# Designing a minibinder for a Veillonella magna arginase family protein

The target is an arginase family protein from Veillonella magna.

Target sequence: MRILFTSNSREKIDPKRVVIVGARDLDGGEVMLLRKHGVTVYTMEEVELYGIQHVIQEAMQYLEKVSPCIHISFDMDAIDPSEAPGTGTPVRGGLTYREAHFIMKYISTYGPLITSLEVVEVNPILDFQNKTGELAVEFIESFFGKRIMYSSEIDELI

Starting binder: MEEEEQEIIVRLRDDGRGKTYLLRIRATVDEGTFRWVVKSVELIKASGDDDDDLDARLLRRLRRLIQ

All structures and binding effects described here are computed, and none has been measured.

## F34L/L65R

Binder F34, in strand 3, grazes target S108 and T109, while L65, in the binder's helix, rests against target E141. What happens with leucine at 34 and arginine at 65?

Prediction: The candidate ranks lower, and the starting binder remains the working design. No reliable binding pose emerges, so contacts cannot explain the loss.

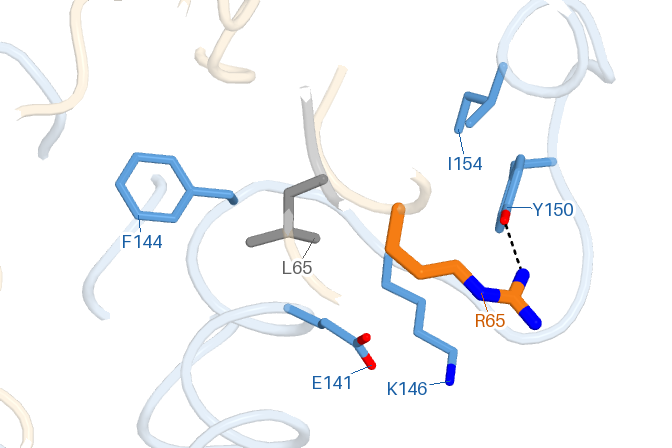
L65R near target E141, F144 and K146, with the old side chain gray, the new one orange and target residues blue. Each close-up shows one of several predicted models, with close polar atoms joined by dashes; the text follows the consensus of the predictions, so the two can differ.

## F34K/L54D

Binder F34 only brushes target S108 and T109, and helix residue L54 has no lasting target contact. How does charging both positions fare?

Prediction: A predicted gain makes this the working design. K34 still only brushes the same residues, and D54 lies near the like-charged target D127, so neither explains the gain directly. Elsewhere, binder D15 acquires a backbone hydrogen bond with target E121, which may contribute.

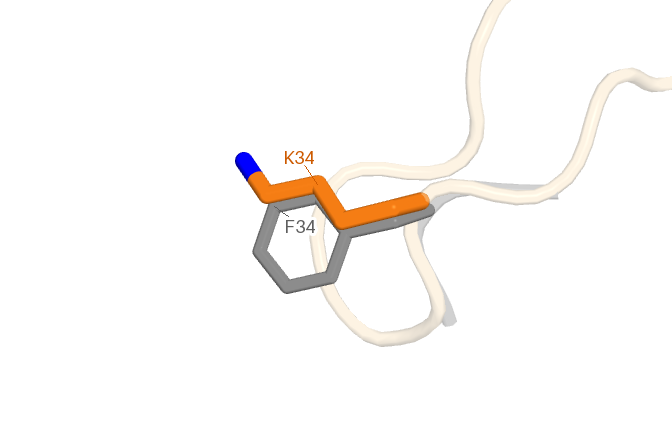
F34K, with no target residue close enough to be drawn.

## G16I/R61Y

Binder loop residue G16 skims target E121, N123 and P124. Helix residue R61 touches target V137 and forms a salt bridge with E141. Can isoleucine and tyrosine take their places?

Prediction: The candidate comes out behind in the prediction and is dropped. I16 reaches target N123 and Y61 retains V137, but the salt bridge disappears, as does binder D15's backbone bond to E121. Either loss could matter.

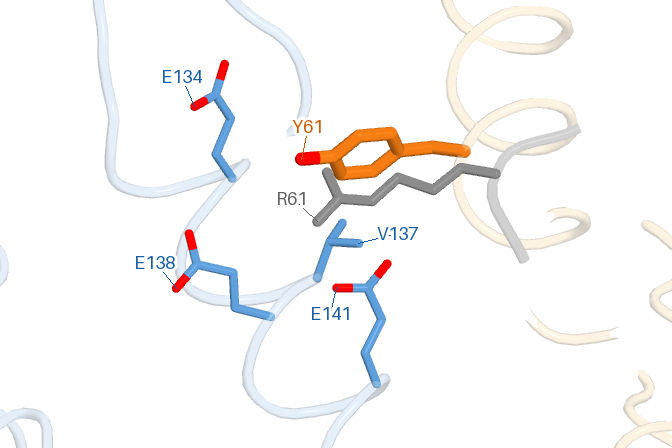
R61Y beside target E134, V137, E138 and E141.

## R35Q/R61G

Binder R35, in strand 3, hydrogen-bonds to the backbone of target G145 and lies against R147 and Y150. R61 meets target V137 and E141. What follows from removing both arginines?

Prediction: A large predicted loss leaves the working design unchanged. Q35 touches target G145 and R147 without the hydrogen bond, and G61 hardly reaches E141. Giving up two polar anchors and the V137 contact together probably accounts for the drop.

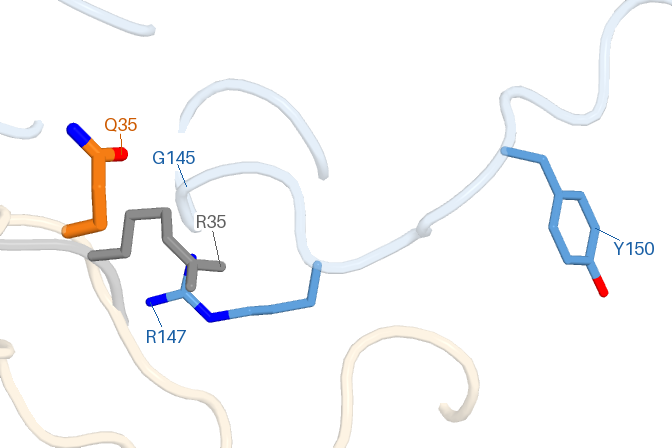
R35Q near target G145, R147 and Y150.

## W36H/L65Y

Binder W36, in strand 3, covers target G111, F143 and F144 and hydrogen-bonds to the S108 backbone. L65 touches target E141. What do histidine and tyrosine do here?

Prediction: The pair is predicted to be neutral and is not kept. H36 covers the same patch, bonding to the G111 backbone instead, and Y65 adds target G145 and K146. Contacts lost from binder Q6 and V10 may offset these additions.

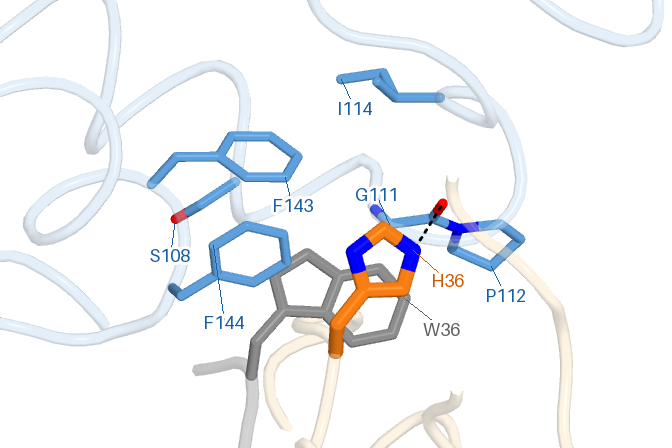
W36H among target S108, G111, P112, F143 and F144.

## V29F/G32R

Binder V29, in strand 2, just reaches target P112, and loop residue G32 has no consistent contact. What comes of enlarging both?

Prediction: This candidate scores above the working design and replaces it. F29 spreads across target T109, G111 and P112, and binder W36 now meets P112 too. R32 finds no stable partner, so the ring's broader coverage is the likelier cause, although neither mutation is tested alone.

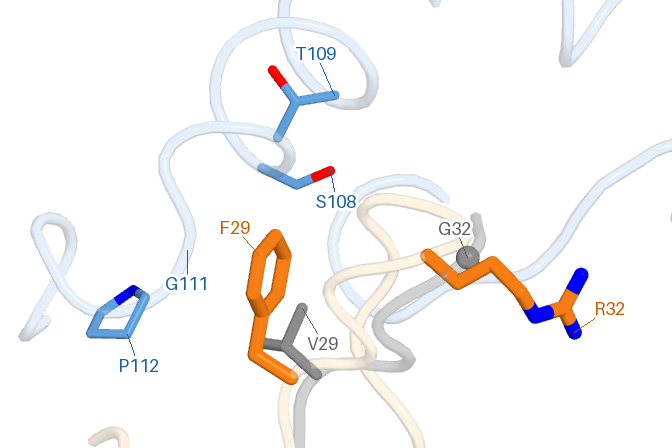
V29F/G32R, with target S108, T109, G111 and P112.

## R11Q/L65K

Binder R11, in strand 1, makes backbone hydrogen bonds with target L117 and V119 and lies against E118. L65 contacts target E141. How do glutamine and lysine compare?

Prediction: The candidate ranks far lower and is discarded. Q11 keeps the backbone bonds and hydrogen-bonds to E118, while K65 touches E141 but approaches the positive target K146. Removing a positive charge beside E118 and adding one beside K146 could both hurt.

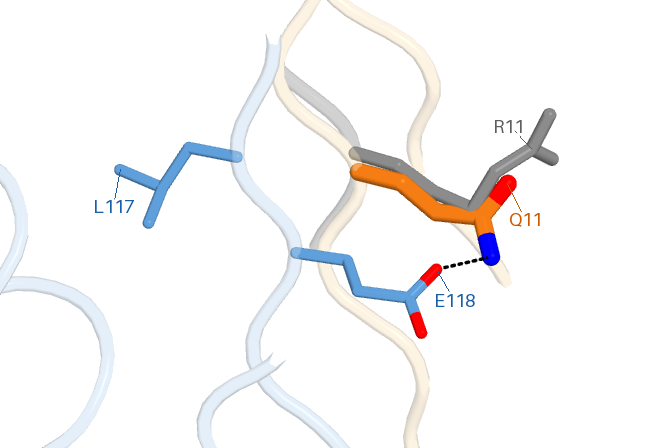
R11Q beside target L117 and E118.

## G16R/L62G

Binder G16 lightly touches target N123 and P124, and helix residue L62 lightly touches V137, I140 and E141. What if the loop gains a side chain and the helix loses one?

Prediction: The mutations are predicted to be deleterious together and are not carried forward. R16 reaches target T87, but G62 has no persistent contact. Glycine may weaken the helix while leaving nonpolar target surface uncovered.

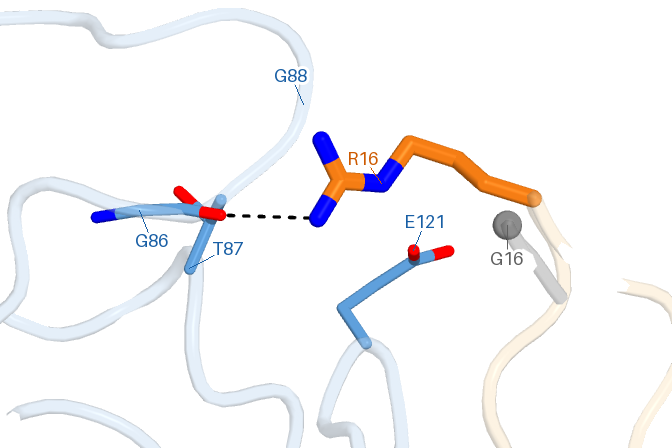
G16R near target G86, T87, G88 and E121, with the old binder laid onto the new pose.

## R13Q/R35Y

Binder R13, in strand 1, salt-bridges target E118, touches V120 and makes backbone bonds with V119 and E121. R35 contacts target G145 and R147 and salt-bridges D155. Can uncharged residues serve?

Prediction: The candidate scores below the working design, which stays. Q13 retains V119 and V120 and bonds to the E121 backbone, while Y35 lies against R147 and Y150. Both salt bridges vanish, but binder R11 picks up E118, so position 35 may be the costlier change.

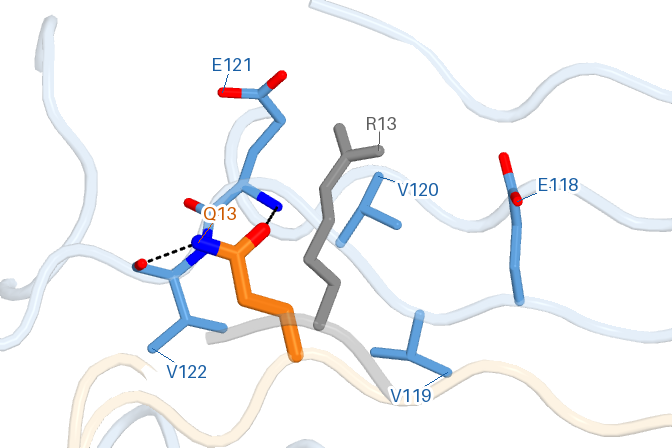
R13Q along target E118 through V122.

## V10I/R11P

In strand 1, binder V10 nestles against target L117, I140 and F144, and R11 pairs its backbone with L117 and V119. How does the strand take isoleucine and proline?

Prediction: The result is a predicted loss, and neither mutation is kept. I10 preserves valine's contacts, but both P11 and binder I9 lack the former backbone bonds to L117. Proline has no amide hydrogen to donate, which probably disrupts the strand pairing.

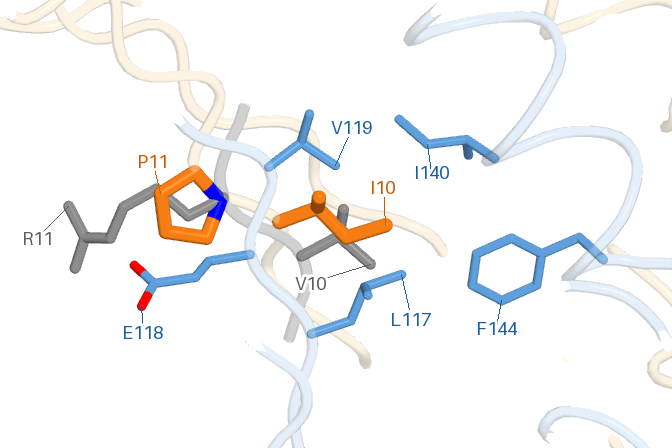
V10I/R11P with target L117, E118, V119, I140 and F144.

## R13V/D14I

Binder R13 salt-bridges target E118, touches V120 and bonds to the V119 and E121 backbones. D14, next along the strand, sits against the like-charged target E121. What do two branched, nonpolar residues bring?

Prediction: The candidate comes out ahead in the prediction and becomes the working design. V13 retains V119 and V120, and I14 settles against target V122 and P124. Binder R11 takes over the E118 salt bridge, and D15 gains a backbone bond with V122. Replacing a charge repulsion with nonpolar contact plausibly helps, as may both residues' preference for strands.

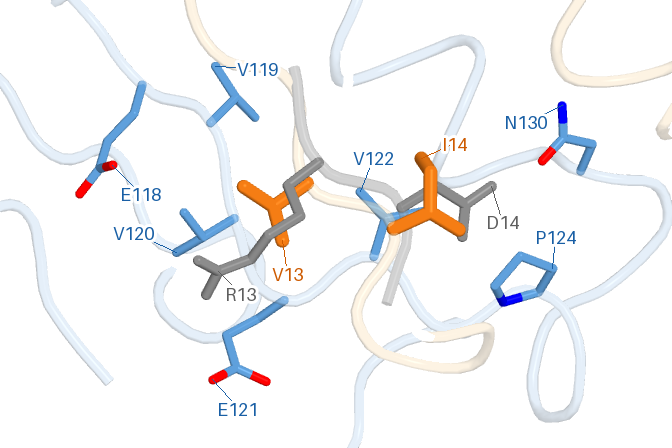
R13V/D14I along target E118 through V122 and P124.

## G16A/L62F

Binder G16 now makes a backbone hydrogen bond with target V122, and L62 rests on V137 and I140. What does extra bulk at each do?

Prediction: This pair ranks lower and is set aside. F62 adds target E141, but A16 only grazes V122 without the bond, and binder D15 loses its contacts with E121. The loop may need glycine's flexibility, though phenylalanine could share the blame.

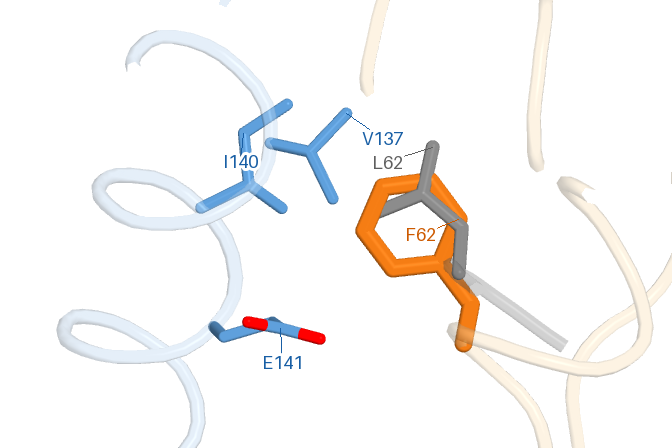
L62F against target V137, I140 and E141.

## V13R/F29I

Binder V13 bonds to the target V119 backbone and touches V120, while F29 covers T109, G111 and P112. What happens when arginine returns and isoleucine replaces the ring?

Prediction: The candidate ranks about level, so the working design stands. R13 makes valine's contacts without regaining its salt bridge, and I29 keeps G111 and P112 but not T109. Barring offsetting effects, neither valine nor the ring is essential, which hints that D14I drives the earlier R13V/D14I gain.

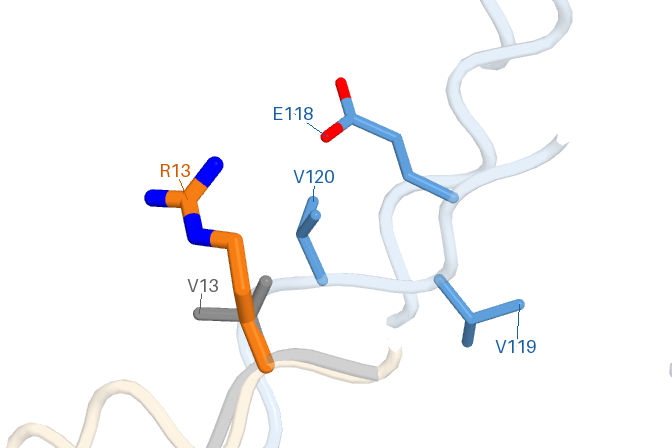
V13R beside target E118, V119 and V120.

## I9L/K19R

Binder I9, in strand 1, makes backbone bonds with target T115 and L117. K19, in strand 2, has no regular target contact. Do these conservative mutations matter?

Prediction: They are predicted to be neutral and are not adopted. L9 keeps the L117 bond but loses T115, and R19 stays clear of the interface. The bond at this end of the strand may count for little.

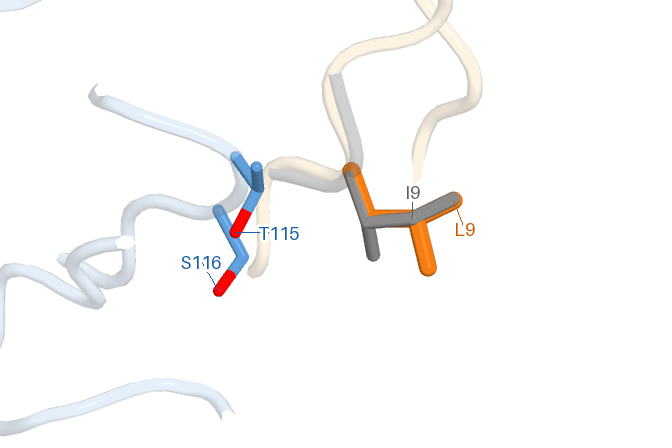
I9L near target T115 and S116.

## G16N/K34Q

Binder G16 bonds to the backbone of target V122, and K34 leans on T109. How do two amide side chains fare?

Prediction: The candidate falls behind in the prediction and is dropped. Q34 keeps T109, whereas N16 touches target I125 and gives up the V122 bond. Every candidate replacing G16 so far ranks lower, suggesting that glycine suits this loop, though each carries a second mutation.

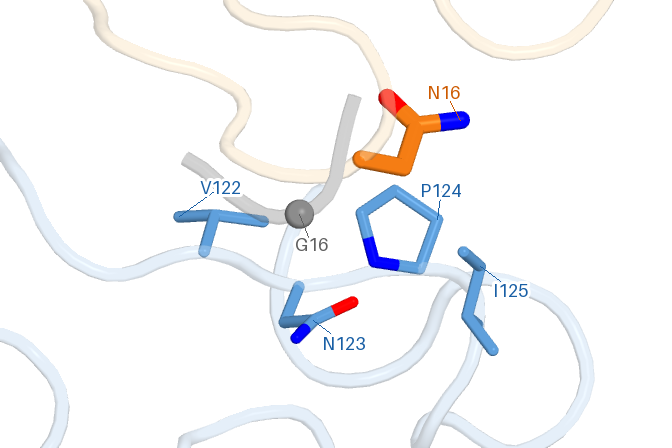
G16N near target V122, N123, P124 and I125.

## V10Y/W36K

Binder V10 touches target F144, and W36 covers G111, P112, F143 and F144. What if position 10 becomes aromatic and position 36 becomes lysine?

Prediction: The candidate scores level with the working design, which is retained. The pose shifts, with Y10 contacting target I114, T115, F143 and F144. K36 still touches both phenylalanines and hydrogen-bonds to the S108 and G111 backbones. Tyrosine may compensate for the missing tryptophan ring.

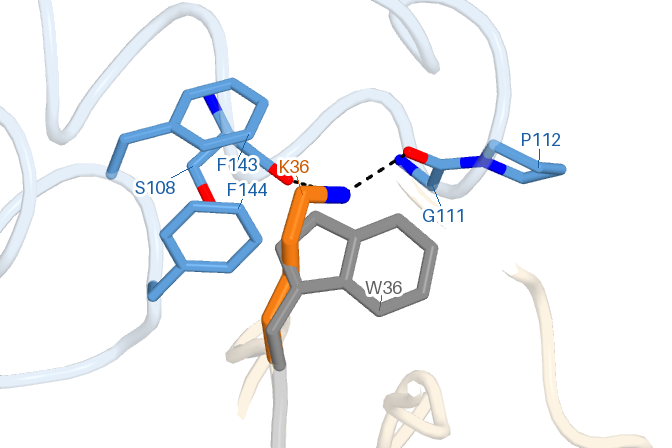
W36K among target S108, G111, P112, F143 and F144.

## I14L/D15E

Binder I14 contacts target V122 and P124. Loop residue D15 bonds to the E121 and V122 backbones, despite sharing E121's charge. What do their close chemical relatives do?

Prediction: There is little predicted change, and neither is carried forward. L14 keeps both contacts, suggesting that nonpolar character matters more than exact shape. E15 retains the V122 bond and adds target N123, but its E121 bond and binder G16's V122 bond are lost.

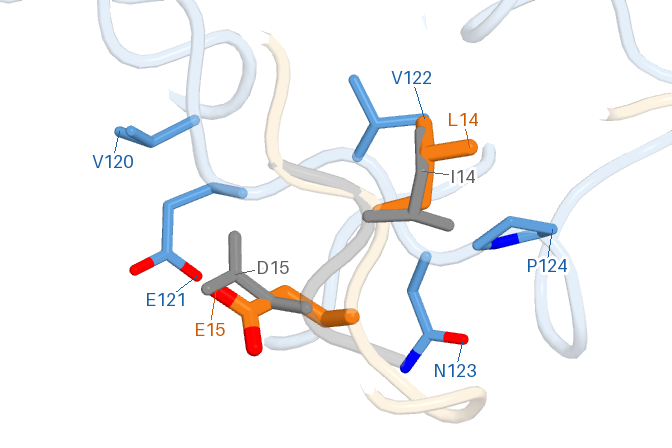
I14L/D15E along target V120 through P124.

## I8E/L12E

In strand 1, binder I8 lies against target F144 and L12 against V119. Can glutamates fill these positions?

Prediction: A large predicted loss rules the candidate out. E8 scarcely touches target T115, and E12 sits against the nonpolar I140. Binder I9 loses its backbone bonds with T115 and L117, and I14 leaves P124. Burying charges against hydrophobic surface is costly and probably loosens the strand.

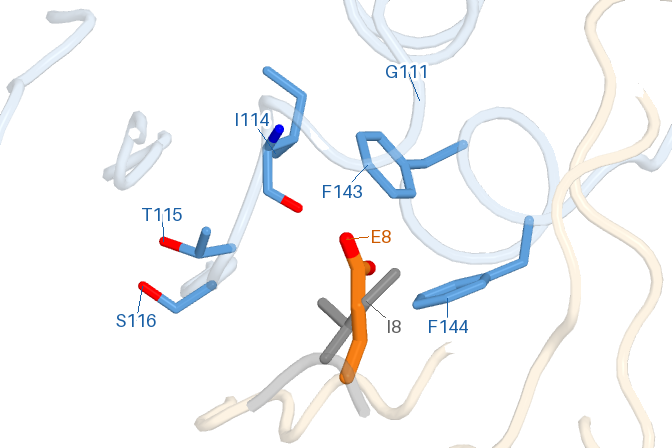
I8E near target I114, T115, F143 and F144.

## The final design

The best design overall carries R13V/D14I/V29F/G32R/F34K/L54D. It ranks far higher than the starting binder, and its interface is predicted with confidence.

Final binder: MEEEEQEIIVRLVIDGRGKTYLLRIRATFDERTKRWVVKSVELIKASGDDDDDDDARLLRRLRRLIQ

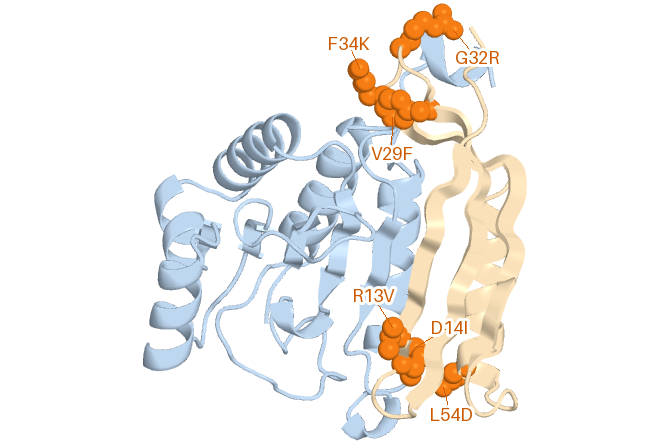
The whole final complex, with the target pale blue, the binder pale orange and side chains that differ from the start as orange spheres.

## What this target wants

Because the mutations come in pairs, preferences at single positions are inferences. The predictions favor a binder strand, continuing into a loop, whose backbone pairs with target T115, L117, V119 and V122. Binder positions 8, 10 and 12 suit hydrophobic side chains facing target F144 and V119, and position 14 suits isoleucine or leucine against V122 and P124. Glycine is preferred at 16, while 13 accepts valine or arginine.

Around the strand, the predictions favor a bulky nonpolar residue at binder position 29 over target G111 and P112, and a large side chain at 36 over F143 and F144. Leucines at 58, 62 and 65 cover the target helix from G133 to F144. Arginine is favored at 11 for target E118, at 35 for the G145 backbone, and at 61 for E134 and E141.

The predictions argue against acidic residues at binder positions 8, 12 and 14, proline in the paired strand, glycine at the helix's contact positions, and positive charge at 65, near target K146.